# Mutating a minibinder against a phosphohistidine phosphatase

The target was a phosphohistidine phosphatase from Streptosporangiales.

Target sequence: MNTLIVLRHAKAAHVPGLADRQRPLTDRGEGDAGRAGDTLKSLGFSPDLVLCSPSERTRRTAELALAELSPDAPVHIETDIYEAYPDELVELIRRTGDEVSTLLLVGHNPGVHELVVSLTLARDLDKFPPGAFAVIETTEAWPDLGPGDGRLTHRWNPKD

Starting binder: EEEDEDDEDDTIEEVKFTVEIAIRFFEVVRKYYANNPEKAKKIIEKLKYYYLKKLKKLLKLLS

This is the structural model for those sequences.
């Protein structure tokens, strides 16, 4: 049994003149990222490895979410997550070692939203807002993971 | 005053990218399950109307 947690970065500010990759979280976003981590912890999850996009907003989201959830988990900064298609995200996930039981991926829409749809075939996930997470369970080994192989077991939005 | 986060997700650029994802998804599923065409067919059937909805949204935004 493998668990994939997909987390969209929390709400980010739009600062004129600042490069997209440098956009920081809003105060709301910082709070929501912490709440996402607290919620995952209360559900009993503990990520063994984190794959995170290089942007400021994804790195800060991961930092805040992991603080009480899994503060010692290795965090791998994966440039390819930024603006990735869902199948490119699946290819990154498929490289995960078999010692990892719970993987956290922190990324961006529409890629992460459509990744969740692709893996689980969930048709009622119309929105995946900033700071939302989805928990996906699979019986597949990481290298064998593909579309339709996941079961959506939990989802959470910050406004819930 | 509450901001609607859906406006950020519904830009023309995001909807265009989602349509590109849809086209790519069907190609990826066929390649991934080339030796199991019934599984590929079931996956495609489950999501085709989801993605048709996205395409219709893009056409409306472009009109």
């Amino acid at each position: 049994m493998n668990t994939l947690i997909v987390l969209r970065h929390a709400k980010a500010a739009h600062v004129p003149g600042l490069a997209d990759r440098q956009r920081p979280l809003t105060d709301r976003g910082e709070g929501d990222a912490g709440r996402a981590g607290d919620t995952l912890k209360s559900l009993g999850f503990s990520p063994d490895l984190v794959l995170c996009s290089p942007s400021e907003r994804t790195r800060r989201t991961a930092e805040l979410a992991l603080a009480e959830l899994s503060p010692d988990a290795p965090v791998h900064i994966e440039t390819d997550i930024y603006e990735a298609y869902p199948d490119e995200l699946v290819e990154l996930i498929r490289r995960t070692g078999d010692e990892v039981s719970t993987l956290l991926l922190v990324g961006h829409n529409p890629g992460v939203h459509e990744l969740v749809v692709s893996l689980t075939l969930a048709r009622d996930l119309d929105k995946f807002p900033p700071g939302a997470f989805a928990v996906i369970e699979t019986t597949e080994a990481w290298p064998d993971l593909g579309p339709g192989d996941g079961r959506l077991t939990h989802r959470w939005n910050p406004k819930d | 005053e509450e901001e609607d986060e859906d406006d950020e997700d519904d830009t023309i650029e995001e909807v265009k990218f989602t349509v590109e994802i849809a086209i790519r998804f069907f190609e990826v599923v066929r390649k991934y399950y080339a030796n199991n065409p019934e599984k590929a067919k079931k996956i495609i059937e489950k999501l085709k109307y989801y993605y048709l909805k996205k395409l219709k949204k893009l056409l409306k935004l472009l009109s």

Every structure, gain, loss and unchanged outcome described here was computed rather than measured.

## E to F at position 3, Y to F at position 51, K to Y at position 54

This mutant was predicted to be very harmful relative to the starting design. Binder Y51, in the second helix, had hydrogen-bonded to target E114, which phenylalanine cannot do. Binder E3 and K54 had only grazed the target. The mutant could not be placed reliably, and no single mutation could be blamed.

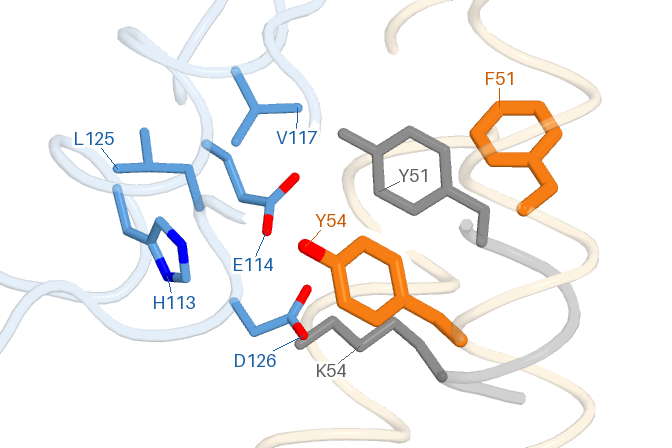
K to Y at position 54 and Y to F at position 51 near target E114 and D126, with old side chains gray, new ones orange and target residues blue. Only one of the repeated predictions is pictured each time, with dashes for its possible hydrogen bonds; some don't hold up in repeat predictions, and the text doesn't count them.

## I to T at position 21, A to Y at position 22

Together, these first-helix mutations were predicted to be helpful, and the mutant became the best design so far. Binder I21 had lain against target Y85, P86, P110 and E114, whereas T21 touched only P86. Position 22 made no lasting contact before or after. The binder repositioned, bringing its F17 and F25 onto target P86, so the smaller threonine may have let its neighbours settle in.

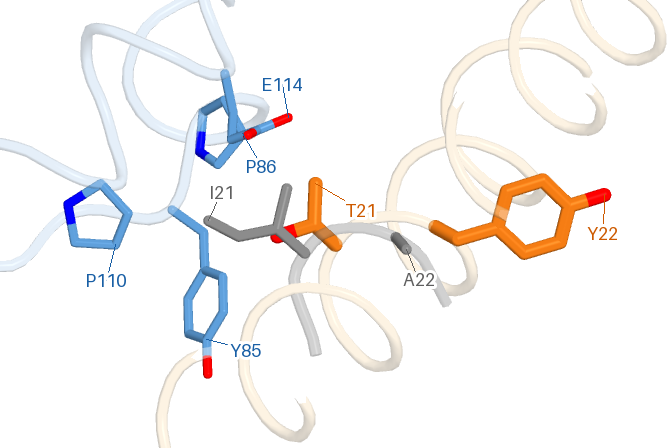
I to T at position 21 and A to Y at position 22, with target Y85, P86, P110 and E114.

## E to F at position 1, I to M at position 43

Predicted to be harmless, this pair brought no gain and was not kept. Binder position 1 lost a glancing contact with target R28. In the second helix, M43 retained isoleucine's contact with target P147 and also reached L121. However, the binder moved and its F25 left target P86 and D87, perhaps cancelling any benefit.

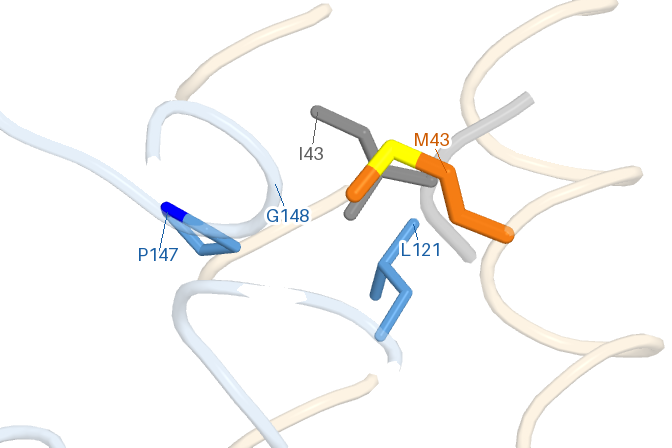
I to M at position 43, with target L121 and P147.

## R to N at position 24, K to H at position 39

The prediction for this mutant was strongly harmful. Binder R24 had rested against target Y85 and formed a salt bridge with D87, while binder K39 had paired with target D149. The shorter, largely uncharged replacements scarcely reached these partners. The acidic target residues probably needed long, positive side chains opposite them, although the mutations were not separated.

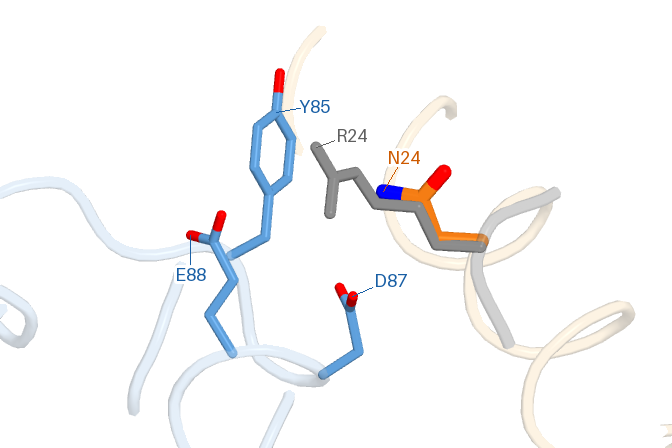
R to N at position 24, with target Y85, D87 and E88.

## T to I at position 21, Y to R at position 32, K to E at position 41

These mutations were predicted to be harmful in combination. Binder Y32, late in the first helix, had covered target V90, E91, R94, G146 and P147 and hydrogen-bonded to E91. Arginine gave up most of that surface and, despite a salt bridge to target D149, placed a positive charge beside target R94. Binder I21 regained its earlier contacts as the binder shifted, and position 41 stayed off the interface.

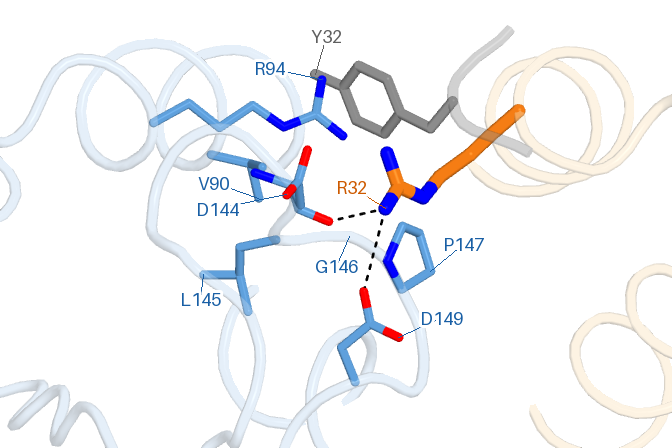
Y to R at position 32, with target V90, R94, P147 and D149.

## E to F at position 20, Y to R at position 32, Y to K at position 33

This combination was predicted to be severely harmful. Binder F20 touched target Y85, as glutamate had. Binder R32 paired with target E91 but again sat near the like charge of R94. In the adjoining loop, binder K33 formed a salt bridge with target D149 but lost tyrosine's hydrogen bonds to the backbone of G146 and P147. New charge pairs apparently could not replace the tyrosines' close fit.

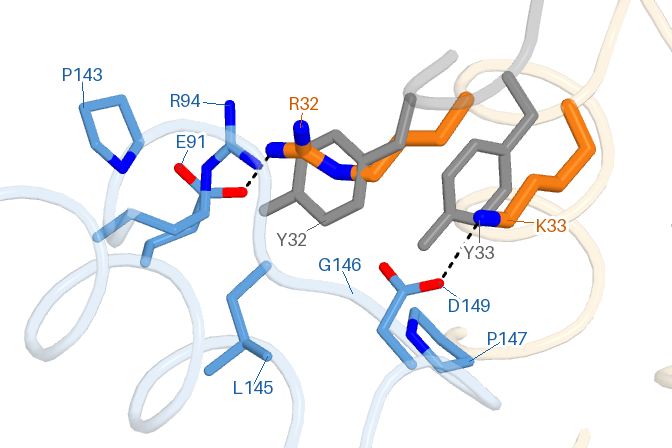
Y to R at position 32 and Y to K at position 33, with target E91, R94, G146, P147 and D149.

## F to K at position 17, F to R at position 25

Making both first-helix phenylalanines positive was predicted to be very harmful, and no dependable complex emerged. Binder F17 had contacted target Y85, P86 and P110, while F25 had sat among P86, D87, S118 and P147. Such proline-rich surfaces generally suit nonpolar side chains, but this mutant alone could not show which ring mattered.

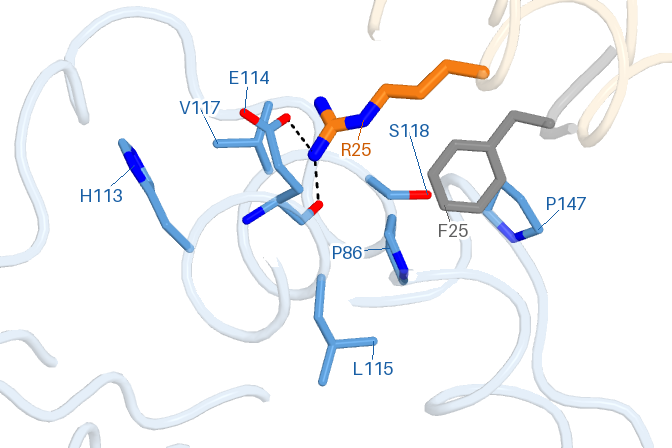
F to R at position 25, with target P86, S118 and P147.

## E to F at position 2, F to I at position 17, Y to V at position 32

The computed effect was highly harmful, and the binder's placement was uncertain. Binder E2 had only brushed target K11, but F17 and Y32 had made broad contacts. Valine has neither the reach nor the hydroxyl that tyrosine used around target E91 and R94, a plausible but unisolated cause.

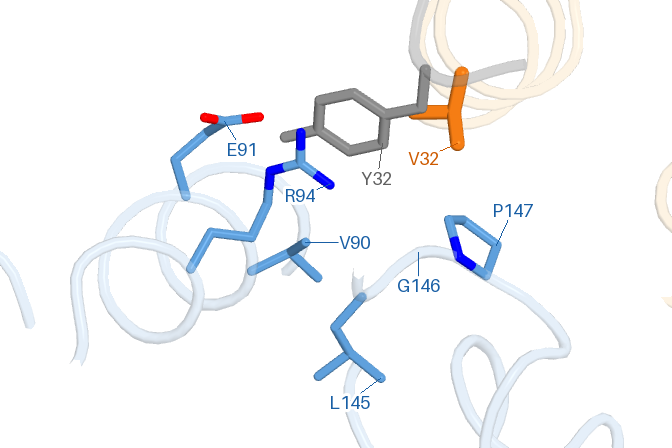
Y to V at position 32, with target V90, E91, R94 and P147.

## Y to F at position 50

Removing this second-helix hydroxyl was predicted to be harmful. Binder F50 still lay against target V117 but lost tyrosine's hydrogen bond to E114. Binder T21 picked up a hydrogen bond to that glutamate, apparently too little compensation in this setting.

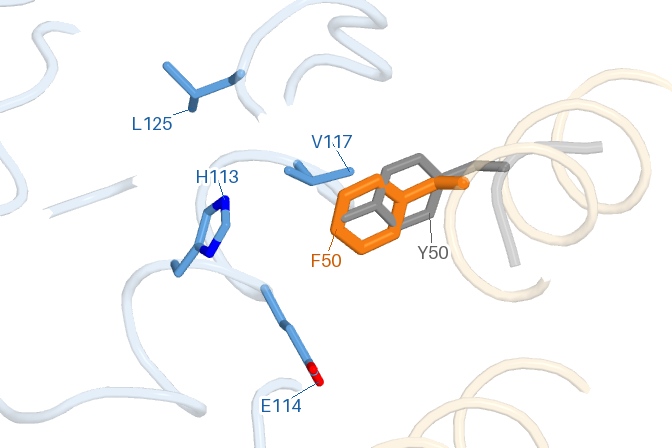
Y to F at position 50, with target E114 and V117.

## F to K at position 17

Alone, this mutation was predicted to be harmless, and the best design so far stood. Lysine surrendered the ring's contacts with target P86 and P110 and only skimmed Y85. Elsewhere, binder I43 reached target L121 and binder K53 paired with target D126. Since F17 was dispensable, the earlier loss with both phenylalanines replaced probably arose from position 25 or from the combination.

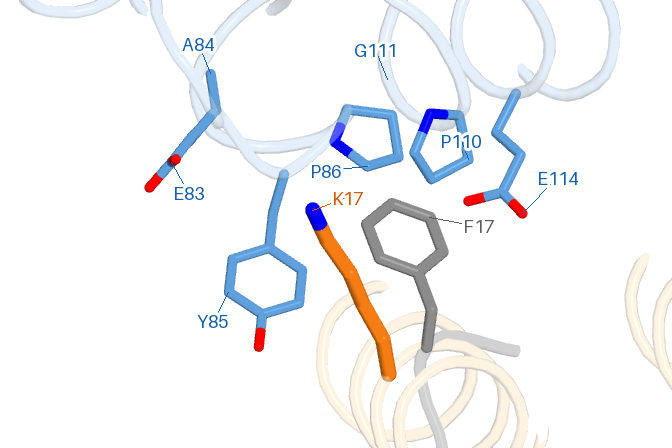
F to K at position 17, with target Y85, P86 and P110.

## Y to R at position 32, K to E at position 41

The pair was predicted to be very harmful. Binder R32 reached target D149 and the backbone of D144, but abandoned tyrosine's snug contacts and sat close to target R94. Binder position 41 remained away from the target, so the lost ring and charge repulsion seemed the likelier causes.

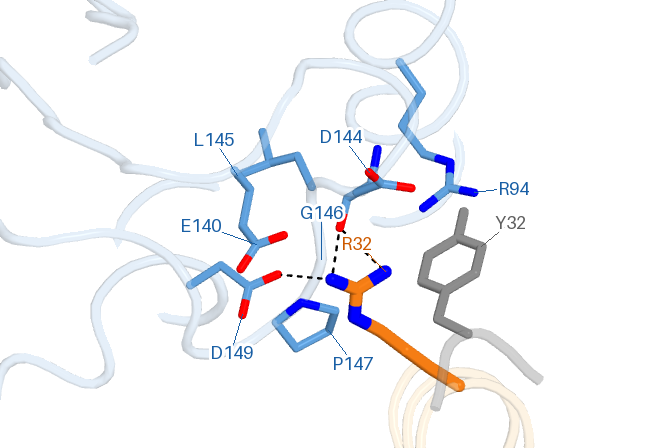
Y to R at position 32, with target R94, D144 and D149.

## E to M at position 14

Methionine here was predicted to be helpful, and this mutant became the best design so far. Binder E14, in the first helix, had made no persistent contact, whereas M14 reached target P110. A flexible, nonpolar side chain probably suited the proline ring better than a carboxylate did.

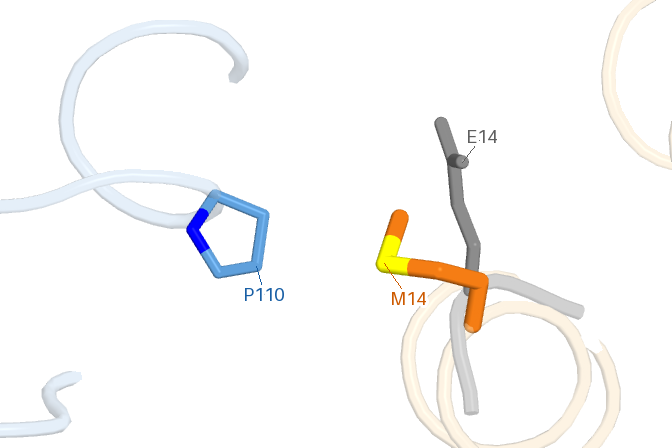
E to M at position 14, with target P110.

## E to D at position 2

This shortening was predicted to be harmless and was not retained. A backbone hydrogen bond between binder position 2 and target K159 disappeared, suggesting that the tip of this loop contributed little.

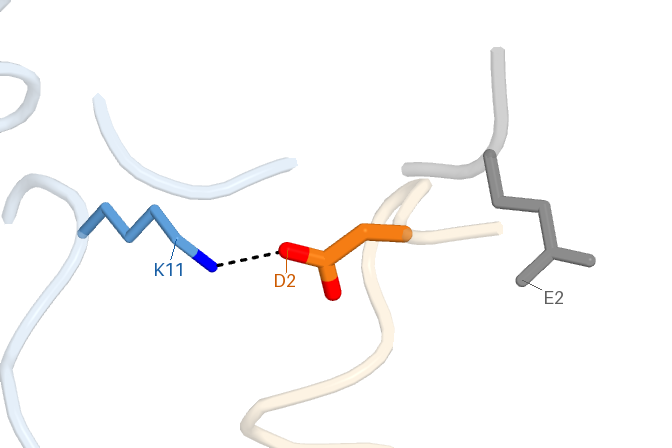
E to D at position 2, with target K11.

## T to I at position 21

Restoring isoleucine by itself was predicted to be harmful. It added contacts with target Y85 and E114, but binder F25 lost target P86 and D87, and binder R24 lost a salt bridge to target E88. Extra bulk seemingly cost the neighbours more than it gained, which supported a role for threonine in the earlier improvement.

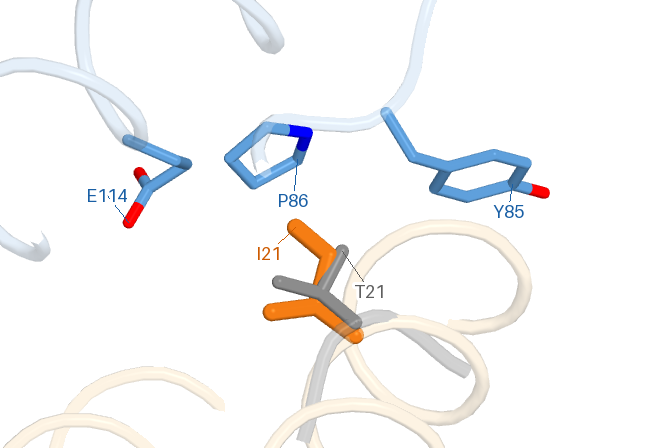
T to I at position 21, with target Y85, P86 and E114.

## K to D at position 46

Reversing this second-helix charge was predicted to be harmless. Binder D46 kept lysine's contact with target L121 and added a salt bridge to R123. An exposed charge pair competes with water, which may explain the lack of gain. The mutant was set aside.

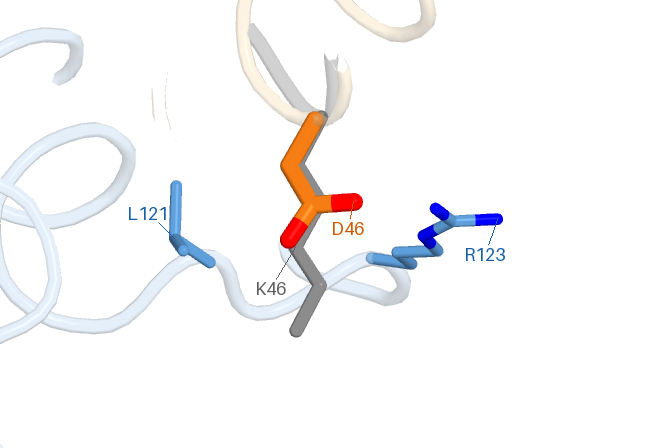
K to D at position 46, with target L121 and R123.

## T to I at position 21, F to L at position 25, A to L at position 40

The overall prediction was harmless, leaving the best design so far in place. Binder I21 spread across target Y85, P86, P110 and E114. Binder L25 retained target P86 and S118 but not D87 or P147, and position 40 stayed clear of the target. The binder moved, and the smaller leucine may have made room for isoleucine.

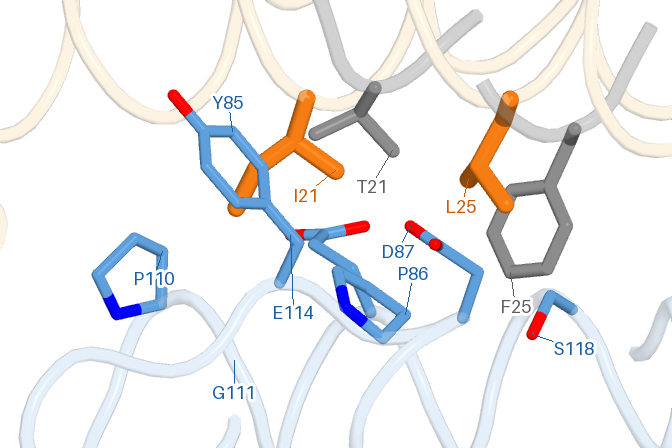
T to I at position 21 and F to L at position 25, with target P86, P110, E114 and S118.

## F to K at position 17, K to D at position 46, Y to F at position 50

Combined, these mutations were predicted to be helpful and were kept, although none had helped alone. Binder K17 only grazed target Y85, and D46 paired with target R123. Binder F50 lost the hydrogen bond to target E114 but lay against H113, E114 and V117. As the binder shifted, its loop residue D6 gained a hydrogen bond to target H9 and a salt bridge to R57, while its M14 left target P110. The benefit probably depended on this new arrangement.

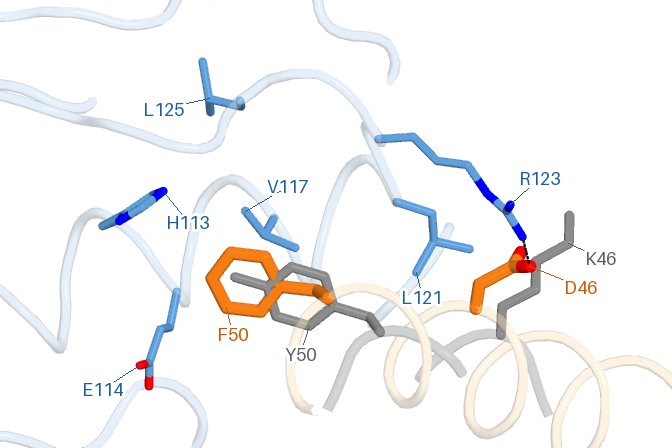
Y to F at position 50 and K to D at position 46, with target H113, E114, V117, L121 and R123.

## The resulting design

This last mutant was the best overall, with a confidently modelled interface and a large predicted improvement over the start. It carried M14, K17, T21, Y22, D46 and F50.

Final binder: EEEDEDDEDDTIEMVKKTVETYIRFFEVVRKYYANNPEKAKKIIEDLKYFYLKKLKKLLKLLS

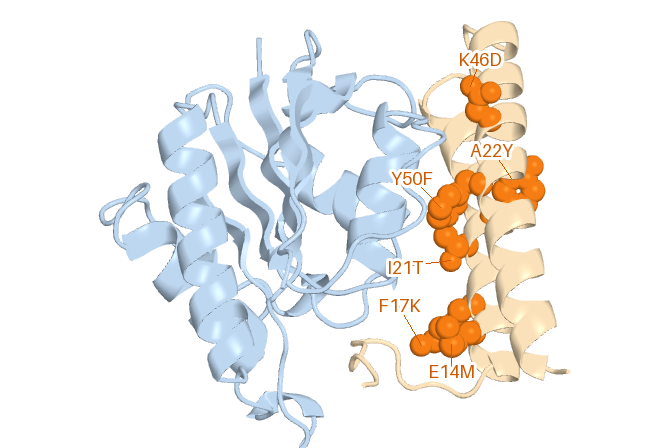
The final complex, with the target pale blue, the binder pale orange and side chains that differ from the start as orange spheres.

## What this target wants from a binder

The predictions favored tyrosines at binder positions 32 and 33, whose rings and hydrogen bonds served target E91, R94 and the loop from G146 to D149. They favored a nonpolar residue at binder position 25 against target P86 and S118, with a small threonine at 21 when 25 was phenylalanine. Long, positive binder residues at 24 and 39 matched target D87, E88 and D149, though their contributions were not isolated.

In the final model, binder I43, L47 and F50 covered the target surface around V117 and L121, binder Y51 hydrogen-bonded to target E114, and acidic binder D6 and D46 met target arginines.

The predictions argued against arginine at binder position 32 beside target R94, a charge at binder position 25, and removing the hydroxyl at binder position 50 on its own. Additional contacts did not guarantee a gain, and the value of a side chain often depended on its neighbours.